Client: The target is the tRNA(Arg) A34 adenosine deaminase TadA from Actinomycetes.

Target sequence: MTADRTTVEHWLAEAIDLATTNVTRGGGPFGALVVRGTEVIARGVNRVTADLDPTAHAEVVAIRTACHTLGDFRLYGCTLISSCEPCPLCLSASLWSRLDRVVYAADRDDAAKAGFADSEFYDVLARPRDTWPLKVDQLRPGTESTPFTTWTTRLDRTDY

Starting minibinder: MTLEEFEREVYERFDVPGDPAVDVFFISAEVLERRGGSDEEMAQMIYDELNAGGFEDPDLRQAIEEYARQFQ

A model of the two together, with the target as the first chain:
């Protein structure tokens, strides 16, 4: 099922090297791989500043690339190998992509020491919404269910 | 042709500063070279990156494919 410990450690070292090299080229200190069996499917590095895309974390880049390469938005049988613990954005992306496993090396505290707020968002999300620094409001105009009823009537839909 | 020479050629011949696919390609290649990757591993990485999309310029694709041939 899963690759052995030595192979996983090799992939973690590669992800760390991707992260380190990315810094020397002006990006954030994060690297990732998506693997299946013994095969590397995709690589990613932090592209936030290069692409002006706050969601372009190494894990998201690797997941998106893997989906394109495999021709599927579901990554069954795949493992995400990340230089650092996924933040809530990347963890959610991993869940949506149906990855079998995530393995990481550095943790959120290591990232925080380098000035990245990964642990901060975990803490925010664990609290009630009325305490969040981001105001999140619901207003119902009366037609909010129409997209869902339209969806459920489509016989040709791809469920996910 | 060395990776450094090829990288210089790509950035000089093609207008790709900050291109996501080009940047990821050269970072990946540099890491693999530094880790002592075999010719087979380098070729596989190059074809993986070409297949991932983002290399729509046919002249750039051709240059990368030509560079890849030295590994197989």
């Amino acid at each position: 099922m899963t690759a052995d410990r030595t192979t996983v450690e090799h992939w973690l070292a590669e992800a760390i090297d991707l992260a380190t090299t990315n810094v020397t080229r002006g990006g954030g200190p994060f690297g990732a791989l998506v693997v299946r069996g013994t095969e590397v499917i995709a690589r990613g590095v932090n592209r936030v500043t290069a692409d002006l895309d706050p969601t372009a974390h190494a894990e998201v880049v690797a997941i998106r690339t893997a989906c394109h390469t495999l021709g599927d938005f579901r990554l069954y049988g795949c493992t995400l190998i990340s230089s650092c613990e996924p933040c809530p954005l990347c963890l959610s992306a991993s869940l949506w992509s149906r990855l079998d496993r995530v393995v990481y090396a550095a943790d959120r505290d290591d990232a925080a020491k380098a000035g990245f707020a990964d642990s901060e968002f975990y803490d925010v999300l664990a609290r009630p919404r009325d305490t969040w620094p981001l105001k999140v409001d619901q207003l119902r105009p009366g037609t909010e269910s129409t997209p869902f009823t339209t969806w459920t009537t489509r016989l040709d839909r791809t469920d996910y | 042709m060395t990776l450094e020479e090829f990288e210089r050629e790509v950035y000089e011949r093609f207008d790709v500063p900050g291109d996501p696919a080009v940047d990821v390609f050269f970072i990946s290649a540099e890491v693999l070279e530094r880790r002592g990757g075999s010719d087979e591993e380098m070729a596989q990485m190059i074809y993986d990156e070409l297949n991932a999309g983002g290399f729509e310029d046919p002249d750039l694709r051709q240059a990368i494919e030509e560079y890849a041939r030295q590994f197989q």

Consultant: No experimental data stand behind these structures or binding outcomes; all are predictions.

Client: Would the binder edit T2S help or hurt the interaction with the target?

Consultant: Neither, really, by prediction. Position 2 lies in a binder loop, where neither threonine nor serine keeps any lasting contact with the target. The starting design remains the current lead.

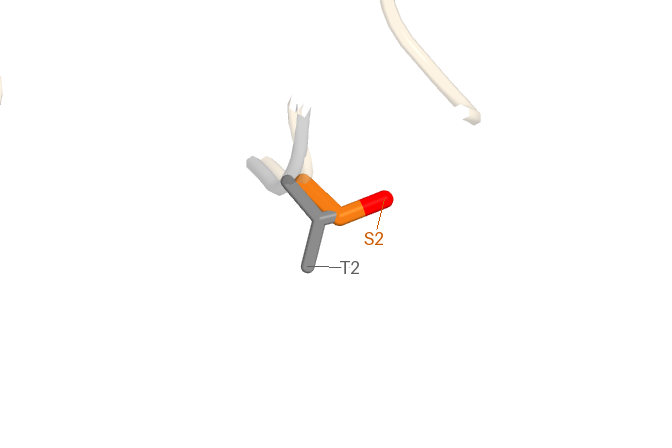
T2S, with the old side chain gray and the new one orange; target residues, blue in close-ups, are too distant to appear here. Only one of the repeated predictions is pictured each time, with dashes for its possible hydrogen bonds; some don't hold up in repeat predictions, and the text doesn't count them.

Client: Is the interaction likely to be reinforced by V24I?

Consultant: Yes, likely reinforced. On binder helix 2, valine grazes the target's R43, V45 and R47. Isoleucine keeps those light contacts and also reaches the target's V61, so its extra carbon may fill a little empty space. This design becomes the current lead.

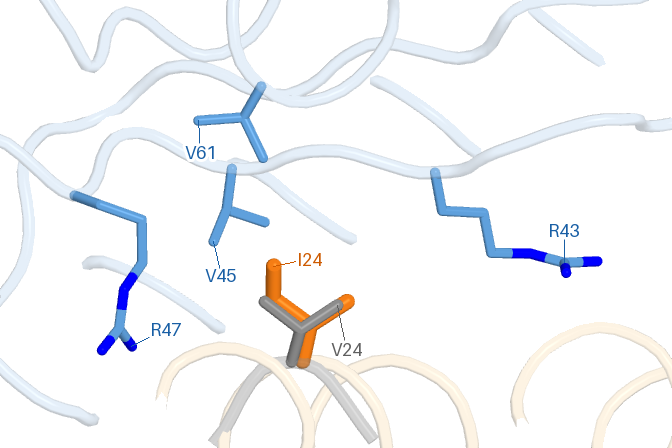
V24I beside target residues R43, V45, R47 and V61.

Client: Is S28K predicted to improve on the current lead?

Consultant: No, it is a large step backward. The small serine on helix 2 sits just within reach of the target's L18 and R43. With lysine, the binder cannot be placed reliably. A long, positive side chain may be crowded there or repelled by that arginine.

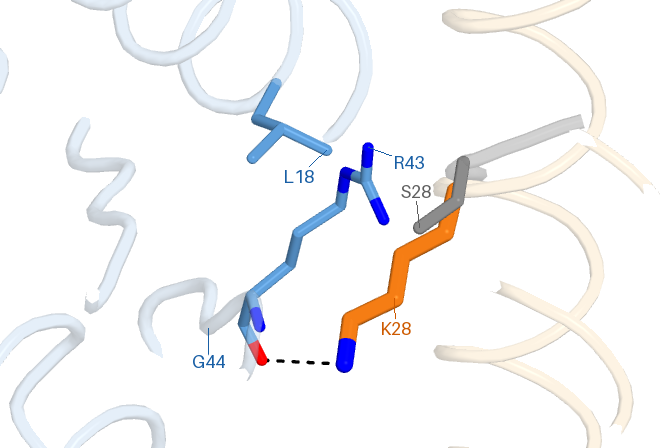
S28K with target residues L18, R43 and G44.

Client: Are D23N and E49Q together favourable for binding?

Consultant: No, they are predicted to be very unfavourable. The binder's D23, on helix 2, rests against the target's R47 and forms a salt bridge with it, while E49 on binder helix 3 pairs with the target's R43. With neutral amides, no dependable binding arrangement emerges. Lost charge pairing is a plausible cause, though neither edit can be singled out.

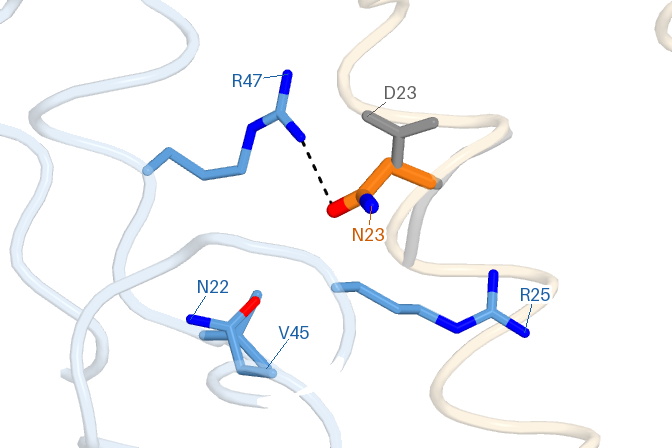
D23N with target residues N22, R25, V45 and R47.

Client: Up, down or flat: binding after R35W?

Consultant: Down, in the prediction. The arginine on binder helix 2 hydrogen-bonds to the target's H10, lies against its A13 and E14, and forms a salt bridge with its D17. Tryptophan still covers much of this patch and hydrogen-bonds to D17, while the binder's R34 takes up a salt bridge there. Apparently that does not replace what arginine supplies.

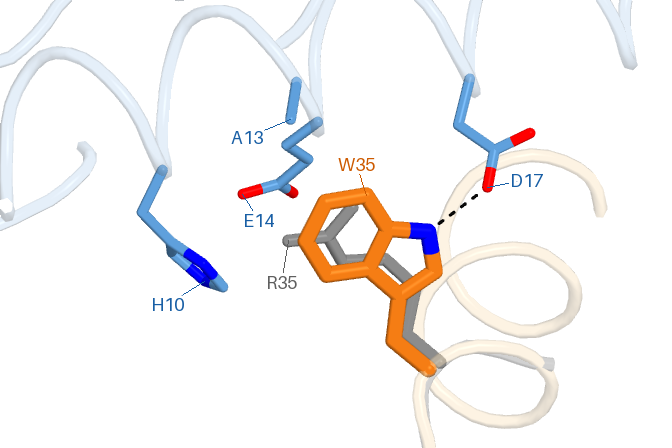
R35W against target residues H10, A13, E14 and D17.

Client: Would E7T with G18R help or hurt?

Consultant: Hurt, and the predicted loss is large. Threonine on helix 1 gives up the glutamate's salt bridge to the target's R25. The new loop arginine keeps glycine's backbone hydrogen bond to the target's R47 and adds a bond to the target's backbone at A50. The lost bridge may outweigh that gain, or the loop may need glycine's flexibility.

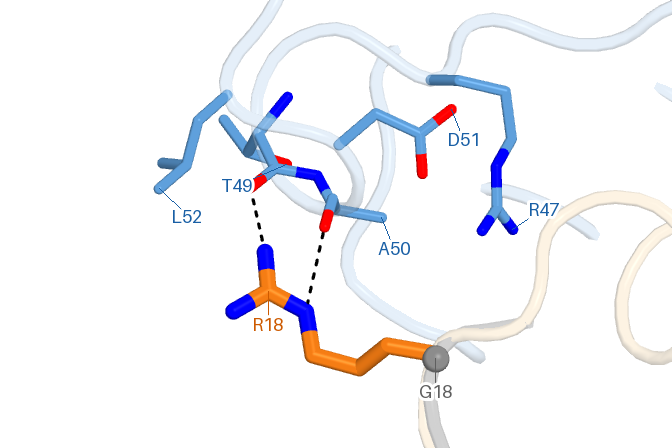
G18R near target residues R47, T49, A50, D51 and L52.

Client: Are E7K and I27L likely to reinforce the interaction?

Consultant: No, they likely undermine it severely. In the current lead, E7 pairs with the target's R25, and I27 on helix 2 nestles among the target's L18, T21, N22, R25 and V45. The edited binder has no trustworthy placement. Lysine could repel R25 and leucine's different branching could fit poorly, but their effects cannot be separated.

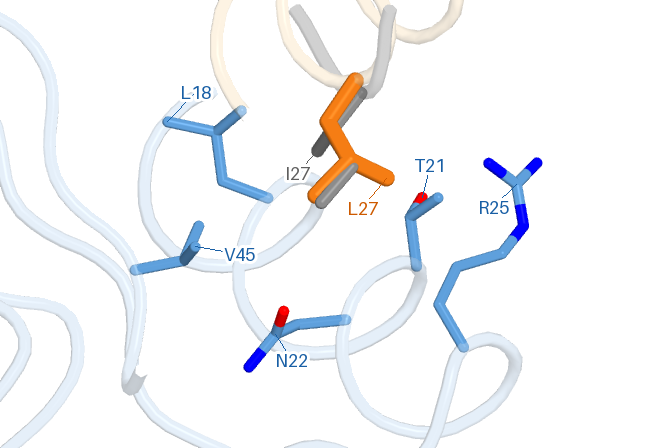
I27L among target residues L18, T21, N22, R25 and V45.

Client: Is the R35D design predicted to be an improvement?

Consultant: No, a step backward. Arginine's contacts along the target helix disappear, and a short, negative side chain now sits near the target's D17. Trading attraction for repulsion probably adds to the cost of losing that reach.

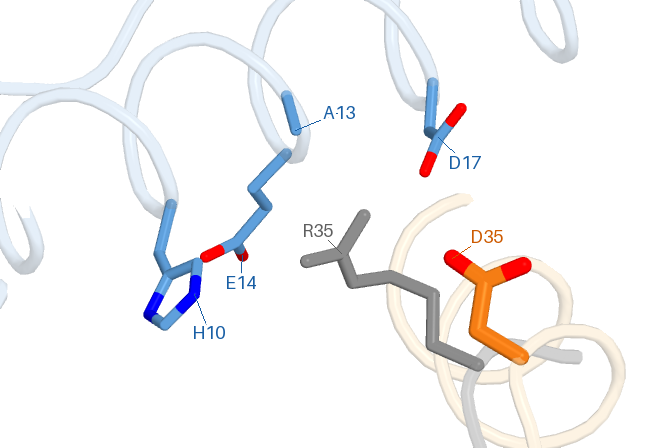
R35D facing target residues H10, A13, E14 and D17.

Client: Is I27Y with R35H a favourable change?

Consultant: No, strongly unfavourable as modelled. Where this binder would sit is uncertain, so only the old contacts offer clues. Tyrosine may be too large for isoleucine's place between the target's helix and its V45. Histidine, shorter than arginine and mostly neutral, may be a poor partner for the target's D17.

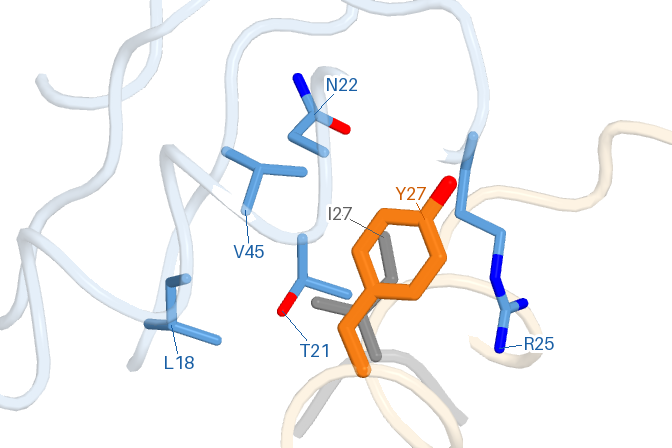
I27Y with target residues L18, T21, N22, R25 and V45.

Client: Does binding go up, down or stay flat after D48N?

Consultant: Up, by a large predicted margin. Aspartate on helix 3 only skims the target's V40 and R43. Asparagine hydrogen-bonds to the V40 backbone and rests on the target's T69, also bonding to it through its own backbone. An amide can donate a hydrogen bond where a carboxylate cannot, which may explain the gain, along with less negative charge near the target's E39.

Other contacts shift too. The binder's Q44 bonds to the target's E39, its M45 settles against the target's R43, and its P20 moves from the target's R47 to D51. The binder's E30 loses contact with the target's T21, and its E49 loses the bridge to R43. This design, carrying V24I and D48N, becomes the current lead.

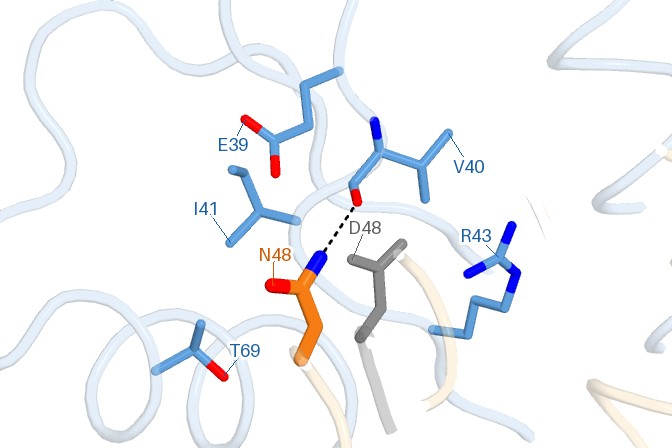
D48N beside target residues E39, V40, I41, R43 and T69.

Client: Would R69E help or hurt?

Consultant: Neither, according to the prediction. This position on binder helix 4 makes no sustained target contact with either charge, which probably explains why the reversal is tolerated. The edit is not kept.

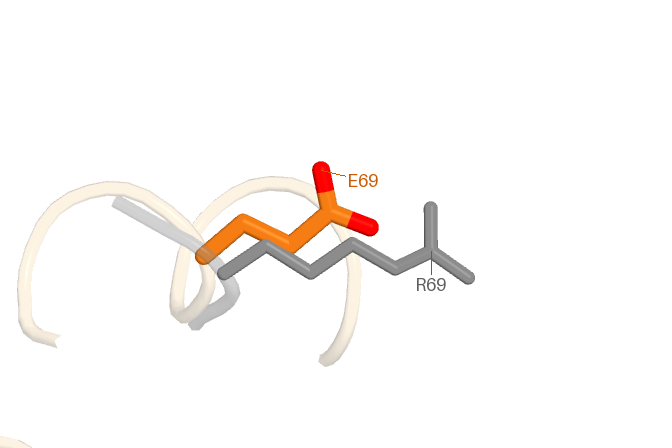
R69E, with no target residue near enough to draw.

Client: Is the interaction likely to be reinforced by I24Y and Q44F?

Consultant: No, likely much undermined. In the current lead, I24 leans on the target's R47 and Q44 hydrogen-bonds to the target's E39. With both aromatics, no convincing complex is predicted. Tyrosine may overfill its space, and phenylalanine cannot make glutamine's bond; either could be responsible.

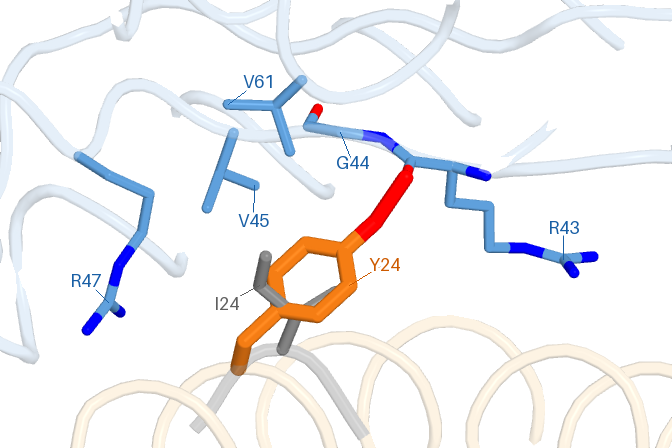
I24Y with target residues R43, G44, V45, R47 and V61.

Client: Is Q44R predicted to beat the current lead?

Consultant: No, they are roughly equal. On helix 3, glutamine's hydrogen bond to the target's E39 gives way to simple packing. Despite the opposite charges, no salt bridge appears, which may be why arginine adds nothing. Glutamine stays.

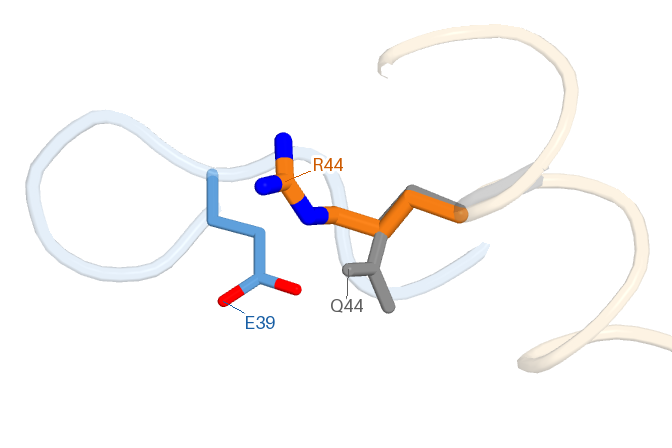
Q44R next to target residue E39.

Client: Is R35N favourable for binding?

Consultant: No, the prediction is very unfavourable. Here arginine bonds to both the side chain and backbone of the target's H10, lies along its A13, E14 and D17, and pairs with the D17 charge. Asparagine manages only a hydrogen bond to D17, suggesting that both length and charge matter.

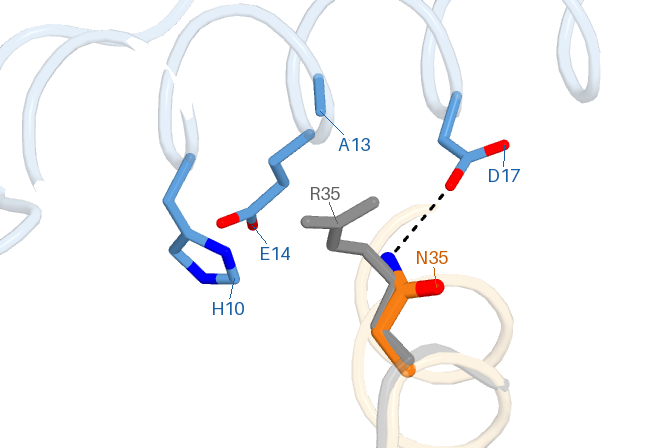
R35N with target residues H10, A13, E14 and D17.

Client: Up, down or flat with R34K and R35L?

Consultant: Sharply down, as computed. At binder position 34 on helix 2, a hydrogen bond to the target's T21 is exchanged for a salt bridge to its D17. Leucine at 35 retains only packing against the target's E14. As with R35W, reaching D17 from the neighbouring position seems a poor substitute, though R34K may carry its own cost.

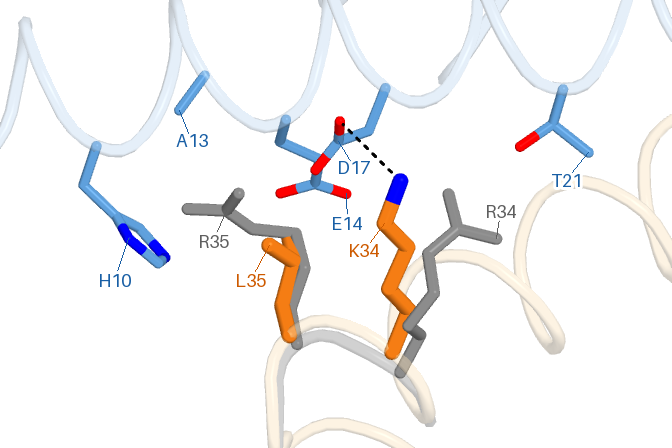
R34K and R35L with target residues H10, A13, E14, D17 and T21.

Client: Would F26L plus S28T help or hurt?

Consultant: Hurt badly, by prediction. On helix 2, leucine brushes the target's R25 just as phenylalanine does. Threonine presses on the target's R43, which serine only grazes, and the binder's P20 comes away from the target's D51. These modest changes do not readily explain so large a drop.

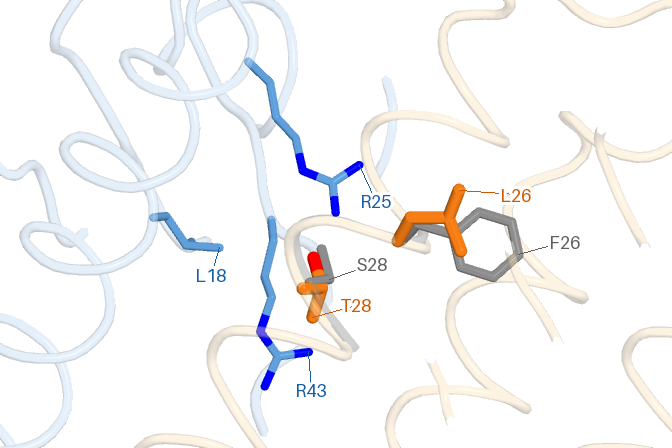
F26L and S28T near target residues L18, R25 and R43.

Client: Are G37S and N51E likely to reinforce the interaction?

Consultant: Yes, reinforcement is predicted. On helix 3, asparagine lightly touches the target's H68 and T69, whereas the longer glutamate rests against T69. Binder loop position 37 has no persistent target contact before or after. The closer packing may contribute, but the gain belongs to the pair, and both edits join the current lead.

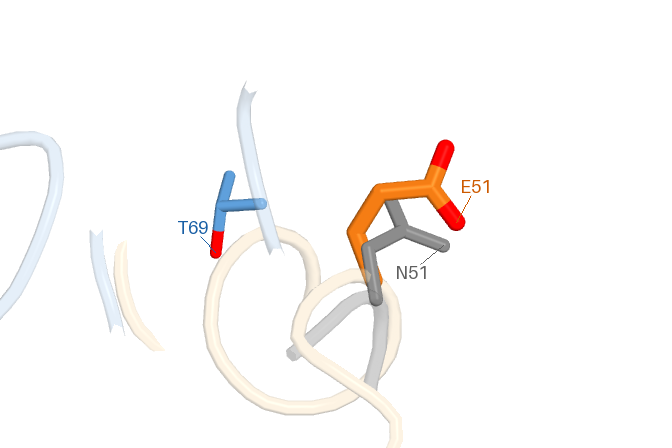
N51E beside target residue T69.

Client: Is E51A predicted to be an improvement on that?

Consultant: No, roughly equal. Alanine gives up glutamate's packing on the target's T69 and merely skims H68 and T69. That suggests the packing is dispensable, and leaves the preceding gain without a clear explanation in the contacts. The current lead keeps E51.

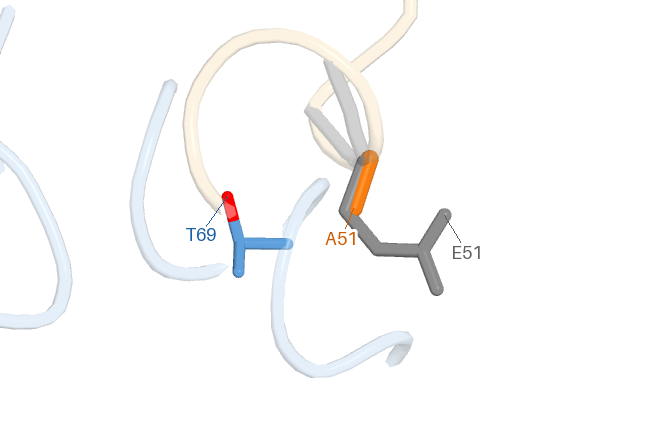
E51A beside target residue T69.

Client: Are I27D and E56D favourable together?

Consultant: No, they are expected to be highly unfavourable. Aspartate at 27 gains a salt bridge to the target's R25 and still touches its T21, but loses isoleucine's packing on its N22 and V45. The binder's R35 also loses its bond to the target's H10 backbone, and its E51 leaves the target's T69. Binder loop position 56 holds no regular contact either way, so lost hydrophobic packing at 27 is the likelier cause, though it is not isolated.

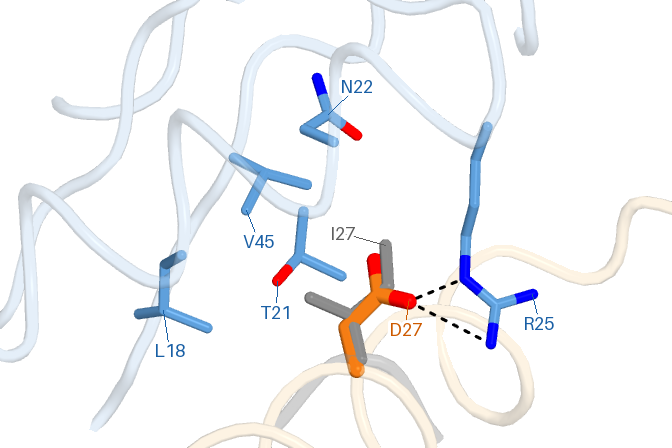
I27D among target residues L18, T21, N22, R25 and V45.

Client: Which design comes out best overall?

Consultant: The one carrying V24I, G37S, D48N and N51E. It is predicted to bind far better than the start, and its interface is modelled with confidence.

Final sequence: MTLEEFEREVYERFDVPGDPAVDIFFISAEVLERRGSSDEEMAQMIYNELEAGGFEDPDLRQAIEEYARQFQ

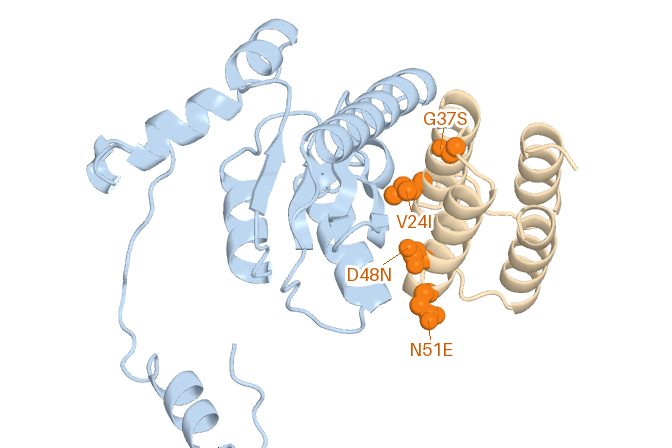
The whole final complex, with the target pale blue, the binder pale orange and the side chains that differ from the start as orange spheres.

Client: What does this target want from a binder?

Consultant: The predictions favour a hydrophobic strip on binder helix 2: I24 against the target's R47, I27 among its T21, N22, R25 and V45, and V31 against its D17, L18 and T21. Complementary charges surround that strip. The binder's E7 and E30 pair with the target's R25, and its D23 with the target's R47. At binder position 35, they favour arginine over every replacement tried, probably because it spans the target's H10 to D17 while supplying a positive charge.

On helix 3, they favour a neutral amide at 48, bonding to the target's E39 and V40 backbone, with the binder's Q44 and M45 contacting the target's E39 and R43 respectively. Binder positions 2, 44, 51 and 69 each tolerate the single edit tried from the lead of the time.

They argue against replacing the binder's R35 or putting lysine at 28. With less certainty, because those edits come in pairs, they also discourage removing the acids at 7 and 23, replacing I27, or adding aromatic bulk at 24 and 44. A new salt bridge is no guarantee of better predicted binding when existing contacts are lost along the way.